# Mutating a minibinder against thymidylate kinase

The target was thymidylate kinase from *Senegalia massiliensis*.

Target sequence: MISKWIYILIGDNNTGKTTFQKELLKILCDENKDSRLYSGKEYKINHPYALKNSIKLFLGNRSYQEKKNSDIATVEDYFEGIFIPSDICILSSHLNKNDIQDIIKLGKEQFYNIGGVFFTNSIKKQPDKNKEITRLDWDEKFIINNKLVNENINNQQFEIKVNSQIRILSREFSQMLINRMIIQ

Starting minibinder sequence: KYKGMSFGIVRKMMSKADKALMKREGKALAKYFTRAEKYAIVQHIIDLEAGDITEEEFDAFADQVADGSEDRRRTIDAVAPAVLAMLRRNS

Structure prediction before any mutation:
Amino acid sequence: MISKWIYILIGDNNTGKTTFQKELLKILCDENKDSRLYSGKEYKINHPYALKNSIKLFLGNRSYQEKKNSDIATVEDYFEGIFIPSDICILSSHLNKNDIQDIIKLGKEQFYNIGGVFFTNSIKKQPDKNKEITRLDWDEKFIINNKLVNENINNQQFEIKVNSQIRILSREFSQMLINRMIIQ
Amino acid sequence: KYKGMSFGIVRKMMSKADKALMKREGKALAKYFTRAEKYAIVQHIIDLEAGDITEEEFDAFADQVADGSEDRRRTIDAVAPAVLAMLRRNS
Repeated sequence: MISKWIYILIGDNNTGKTTFQKELLKILCDENKDSRLYSGKEYKINHPYALKNSIKLFLGNRSYQEKKNSDIATVEDYFEGIFIPSDICILSSHLNKNDIQDIIKLGKEQFYNIGGVFFTNSIKKQPDKNKEITRLDWDEKFIINNKLVNENINNQQFEIKVNSQIRILSREFSQMLINRMIIQ
Repeated sequence: KYKGMSFGIVRKMMSKADKALMKREGKALAKYFTRAEKYAIVQHIIDLEAGDITEEEFDAFADQVADGSEDRRRTIDAVAPAVLAMLRRNS
């Protein structure tokens, strides 16, 4: 029997979460995402073990804070409406402790393990908020060691520097996911 | 009918009261089972109600996951009727 996981990518805008998500899809699902990610979607993991066992990946590209509107007024509305309960789920959240705490609670009610994925650039930029969030009821915590990039450079150079770091780090995380999937 | 449905999909169909029942049954399971085991137990109960597995197949699974522990087997035997009754009310 396979453990089910929700991983929450933690950080505000310009942390590198979207690039991290695109790289995970490319590596795990053999998806070429040159443009924006679509609204939350379930993908097949292109690995022999995952195909044999029908192991699926859900990617929620936009956080609750980005999706909140009159129809999605609460974290529960977001989770129940947009979340597809796959075997491995990648969600994201801005630095809001209460919203993240609600996602953890909702995921555990479906017997998911909950992993927190933290980014060094975000930790350096907003250490107190990240510290509060690291203390939530995580089953595991991961640190993506990406350096803070100077925000005073032009947008294209900023994106190139963020993306180059994330590509290498996402390969490492993808390998961890594959290993966990096989061993469990 | 729940044919082919995962627990996550079935949970979306539950009322607040049914979700509260599942939380209580999940706590009872947590004393003896990991989250992966709890998910598998609930999924097999759903599969049984859906007709995707037989009572014999469910019993074989329950014995396997209980792994020779009377307490683990008794817990499954207590939880399964409560969850089945809830599923039948929602069908």

All structures and binding effects described here were computed, and it would take experiments to confirm them.

## Step 1: R11Q

The binder mutation R11Q was predicted to destabilize the complex greatly. In helix 1 of the starting design, R11 formed salt bridges with the target's E80 and E109 and rested against its Q110. Glutamine stayed against Q110 and made a hydrogen bond to it, but the salt bridges disappeared.

The shorter, neutral side chain probably offered too little in exchange for what arginine had supplied, even though the binder's K19 picked up a salt bridge with target E76. The starting design remained the running best.

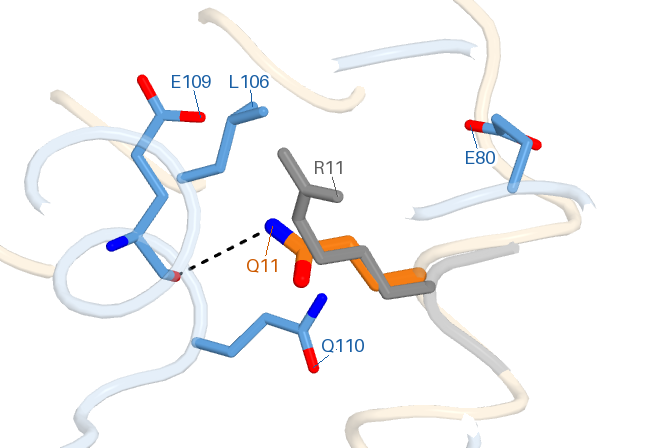
The R11Q site, with the old side chain in gray, the new one in orange, and target residues E80, L106, E109 and Q110 in blue. Only one of the repeated predictions is pictured each time, with dashes for its possible hydrogen bonds; the discussion ignores those that don't recur across predictions.

## Step 2: K19E

With K19E, the design was much less likely to bind, by the model. K19, in the binder's helix 2, had formed a salt bridge with the target's E80. The variant could not be placed reliably on the target, so its contacts were unknown. A reasonable inference is that reversing the charge removed an attraction and brought two acidic groups together. Lysine was kept.

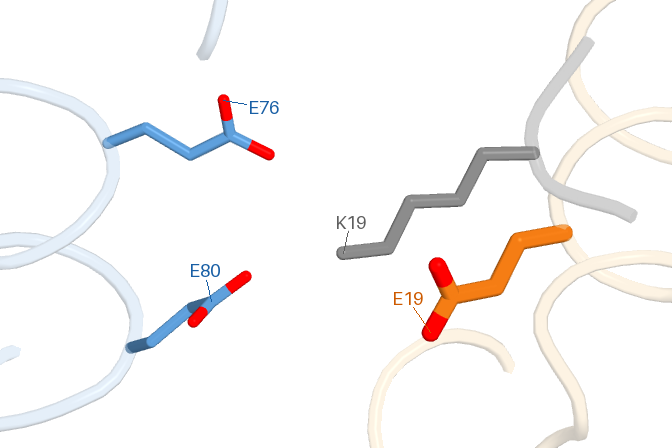
The K19E mutation, shown with target residues E76 and E80.

## Step 3: Y39R

A large predicted destabilization followed from Y39R, in the binder's helix 3. Tyrosine had lain against the target's K4 and F111. Arginine touched the same residues and added a hydrogen bond to the backbone of target Q110, but it also put a positive charge near K4.

That repulsion and the loss of the aromatic ring may have outweighed the hydrogen bond. New packing elsewhere, of binder K23 on target E109 and binder R35 on target K108, did not rescue the variant, and it was dropped.

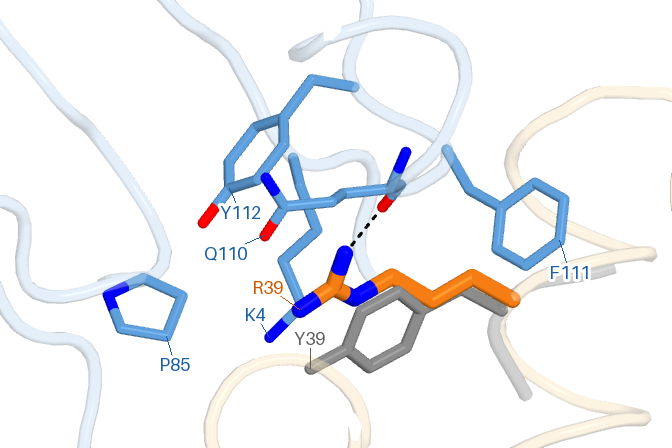
The Y39R mutation among target residues K4, P85, Q110, F111 and Y112.

## Step 4: F7N

By the model, F7N made binding far less likely. From helix 1, the binder's F7 had pressed against the target's Q110 and F111, whereas the asparagine variant had no dependable docked arrangement. A small polar amide is a poor substitute for a phenyl ring beside another aromatic residue, so lost hydrophobic packing was the likely cause. F7 stayed.

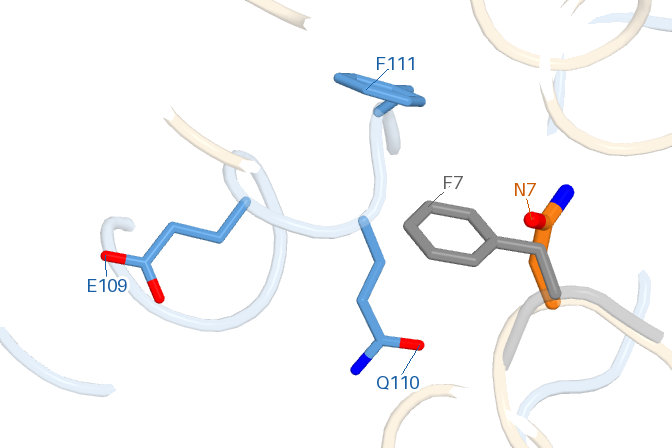
The F7N variant laid onto the earlier design's pose, with target residues E109, Q110 and F111.

## Step 5: K19L

K19L was predicted to leave the complex much less stable. Leucine suits a helix, but it could not reproduce the salt bridge from binder K19 to target E80, and the model was unsure where this variant sat.

Since a neutral replacement and an acidic one had both fared badly, repulsion alone could not explain this position. The lysine's positive charge itself seemed to matter. The starting design was still the running best.

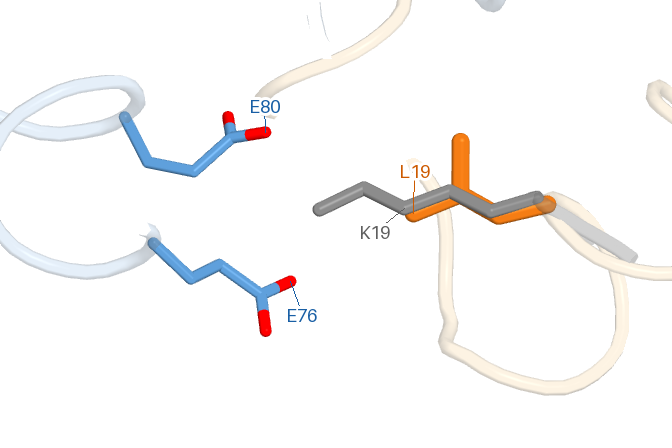
The K19L variant superimposed on the earlier design's pose, beside target residues E76 and E80.

## Step 6: G8N

The G8N variant was far less likely to bind, according to the model. G8, in the binder's helix 1, had only grazed the target's P85 and Q110, and no trustworthy arrangement emerged with asparagine. Such faint contacts did not explain so large an effect. One possibility is that glycine, having no side chain, let the helix approach the target closely. The mutation was discarded.

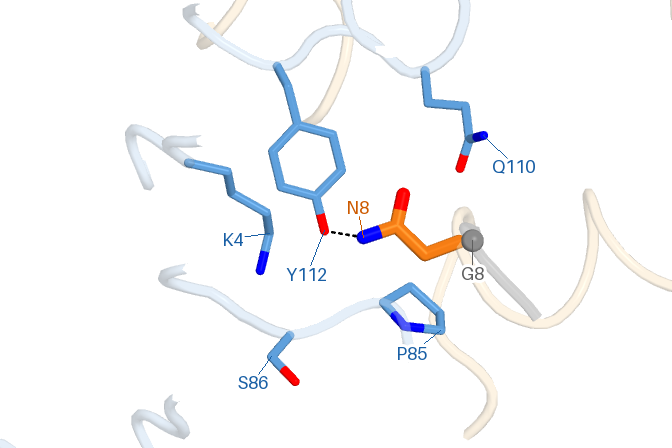
The G8N mutation with target residues K4, P85, S86, Q110 and Y112.

## Step 7: K38Q

K38Q was predicted to stabilize the complex. Lysine at this helix 3 position had leaned on the target's F111, and glutamine did likewise. Elsewhere, the binder's K23 gained packing against target E109, and its R35 against target K108.

A neutral amide may be easier than a charged amine to accommodate beside a hydrophobic ring. The added packing might also have helped, although it had appeared with Y39R too. The K38Q design became the running best and the basis for what followed.

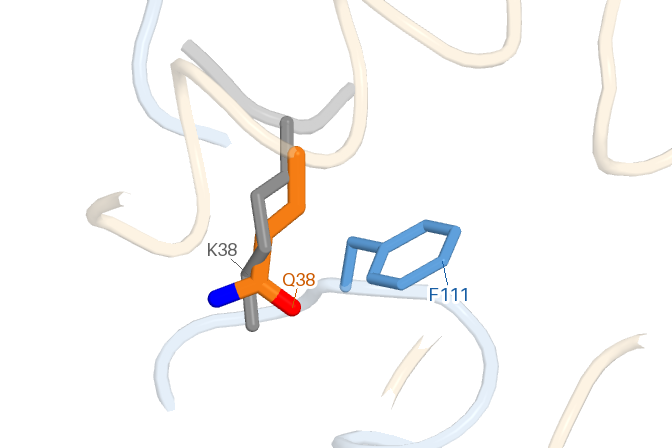
The K38Q mutation next to target residue F111.

## Step 8: A36F

Adding A36F to the running best sharply lowered the modelled likelihood of binding. The binder's A36, in helix 3, had tucked its methyl group against M1 and S3 at the target's N-terminus. With phenylalanine, the binder's placement became uncertain. The rigid ring perhaps could not fit where alanine had sat, a risk whenever a small contact residue is enlarged. Alanine was retained.

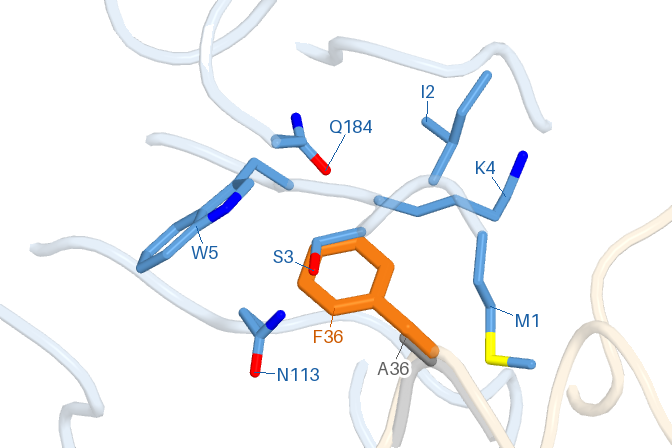
The A36F variant laid onto the earlier design's pose, with target residues including M1, I2, S3, K4 and W5.

## Step 9: R35E

The model predicted that R35E would severely destabilize the complex. From helix 3, the binder's R35 had lain along the target's K108, F111 and Y112, donated a hydrogen bond to the Y112 backbone, and formed a salt bridge with target D139.

Glutamate might have relieved the like-charge pairing with K108, but the variant yielded no reliable structure of the complex. It presumably lacked arginine's reach and hydrogen-bond donors, and its charge would be expected to repel D139. The running best kept R35.

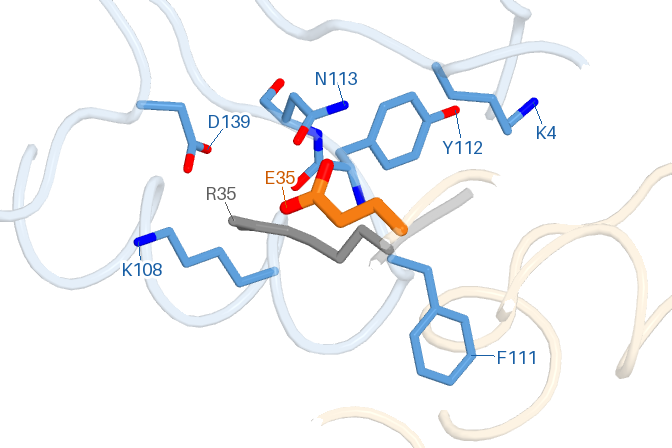
The R35E variant overlaid on the earlier design's pose, with target residues including K108, F111, Y112 and D139.

## Step 10: Q38A

Q38A left the design about as likely to bind as the running best, by the model. Alanine still touched the target's F111, as glutamine had. This suggested that the amide contributed little of its own, and that the earlier gain at binder position 38 came mainly from removing lysine. With no clear advantage for alanine, Q38 was carried forward.

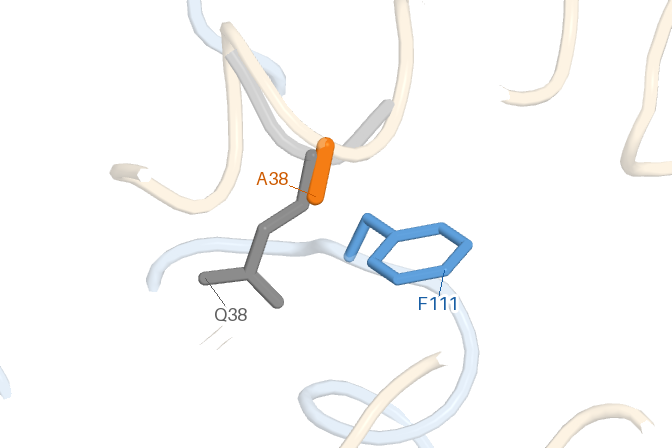
The Q38A mutation beside target residue F111.

## Step 11: A36W

With A36W, the complex was predicted to be less stable. Where alanine had contacted the target's M1 and S3, tryptophan met its I2 and S3. The effects spread: the binder's Y39 and Q43 gained contact with target M1, its E37 lost that contact, and its R11 lost the salt bridge to target E109.

The large ring appeared to fit only by rearranging the interface. It did less predicted harm than the smaller phenylalanine, so size was not the whole explanation, but neither matched alanine, which stayed.

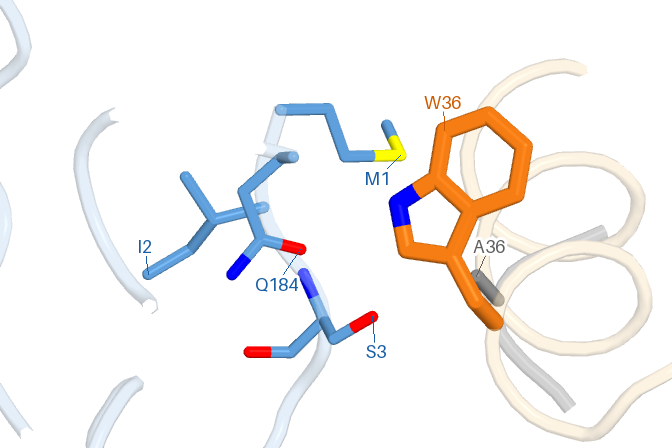
The A36W mutation with target residues M1, I2, S3 and Q184.

## Step 12: Y39E

Binding became less likely with Y39E, by the model. Glutamate preserved tyrosine's contacts with the target's K4 and F111 and added a salt bridge to K4. The setback was milder than that of Y39R on the starting design, consistent with an acid suiting the nearby lysine better. Even so, the ion pair apparently could not make up for a broad aromatic surface against F111. The running best was unchanged.

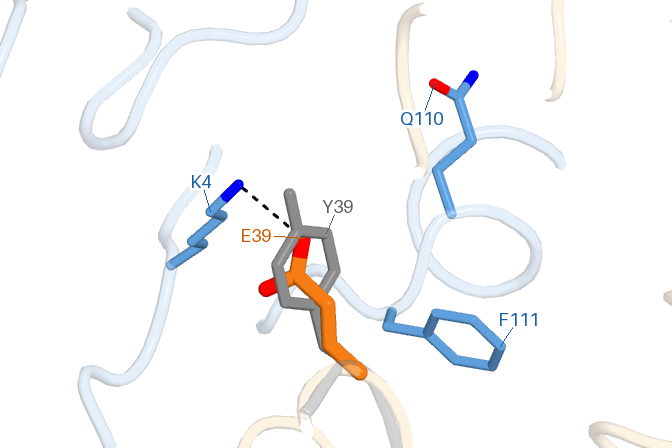
The Y39E mutation alongside target residues K4, Q110 and F111.

## Step 13: Q38W

Q38W was predicted to destabilize the complex by a wide margin. The binder's Q38 had rested on the target's F111, and although tryptophan could in principle stack on that ring, the model found no convincing placement for the variant. Given that glutamine and alanine were both tolerated, the bulky indole probably crowded the site. Glutamine remained.

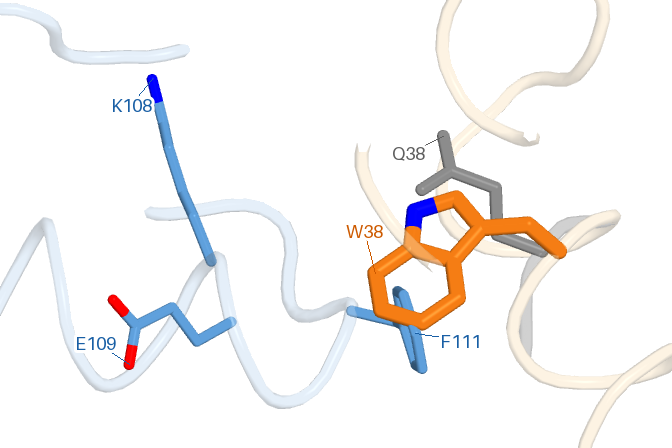
The Q38W variant laid onto the earlier design's pose, near target residues K108, E109 and F111.

## Step 14: R11Y

R11Y made the design more likely to bind, by the model. In the running best, R11 had a salt bridge with the target's E109 and lay against its Q110. Tyrosine gave up the salt bridge and kept the packing, while M22 in the binder's helix 2 came into contact with target F111.

A positive charge was therefore not essential here. Tyrosine's broad ring may have covered Q110 better than glutamine had in step 1, and the M22 contact may have contributed. R11Y joined K38Q in the running best.

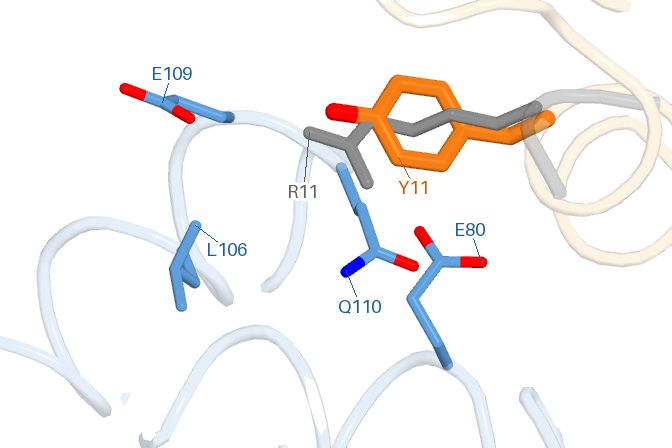
The R11Y mutation with target residues E80, L106, E109 and Q110.

## Step 15: Y39W

Predicted stability was essentially unchanged by Y39W. Tryptophan maintained tyrosine's packing against the target's K4 and F111 and also reached its Y112, without evident benefit. Together with the arginine and glutamate variants, this pointed to a preference for an aromatic ring at binder position 39. The running best kept tyrosine.

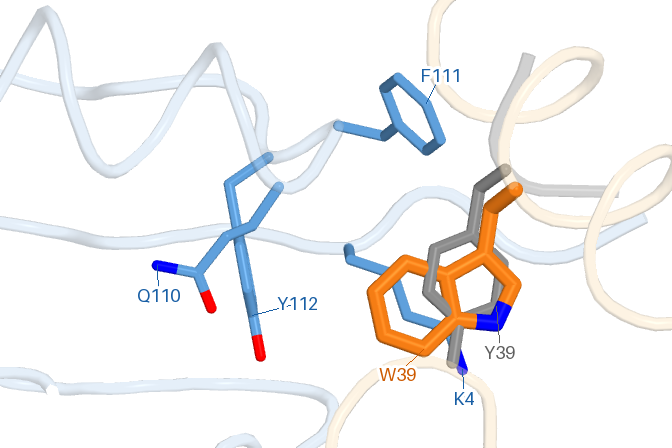
The Y39W mutation among target residues K4, Q110, F111 and Y112.

## The final design: R11Y/K38Q

The best design overall carried R11Y/K38Q. By the model, it was far more likely to bind than the starting design, and its interface was predicted with confidence.

Final sequence: KYKGMSFGIVYKMMSKADKALMKREGKALAKYFTRAEQYAIVQHIIDLEAGDITEEEFDAFADQVADGSEDRRRTIDAVAPAVLAMLRRNS

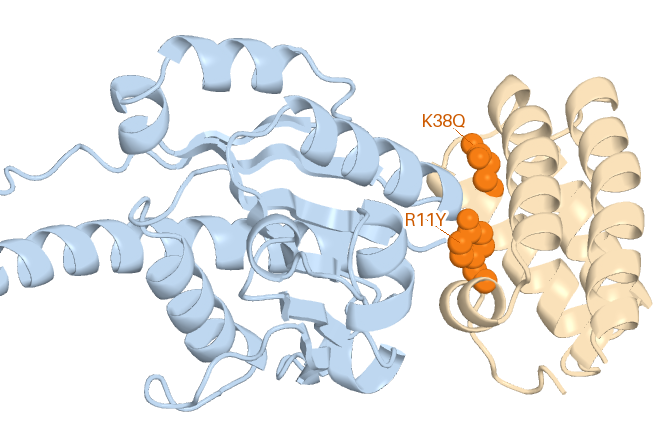
The whole final complex, with the target in pale blue, the binder in pale orange, and the side chains changed by R11Y/K38Q as orange spheres.

## What this target wants from a binder

The predictions favored a largely uncharged surface around the target's Q110 and F111. The binder's F7, M22, Q38, Y39 and V42 gathered around F111, while F7 and Y11 covered Q110. Among the residues tried, aromatic ones did best at binder positions 7, 11 and 39, with tyrosine and tryptophan about equal at 39. Position 38 suited a neutral side chain of modest size, either glutamine or alanine.

Around that patch, the predictions favored keeping the binder's K19 opposite target E80 and its R35 opposite target D139. Binder K23 also paired with target E109, and binder K12 hydrogen-bonded to the backbone of target E80 and F83, though neither position was varied.

The changes to avoid, by the model, were removing the positive charge at binder position 19, reversing it at 35, trading the rings at 7 or 39 for polar or charged side chains, and putting glutamine at 11. Added bulk was also disfavored, whether asparagine in place of G8, an aromatic ring in place of A36, or tryptophan at 38.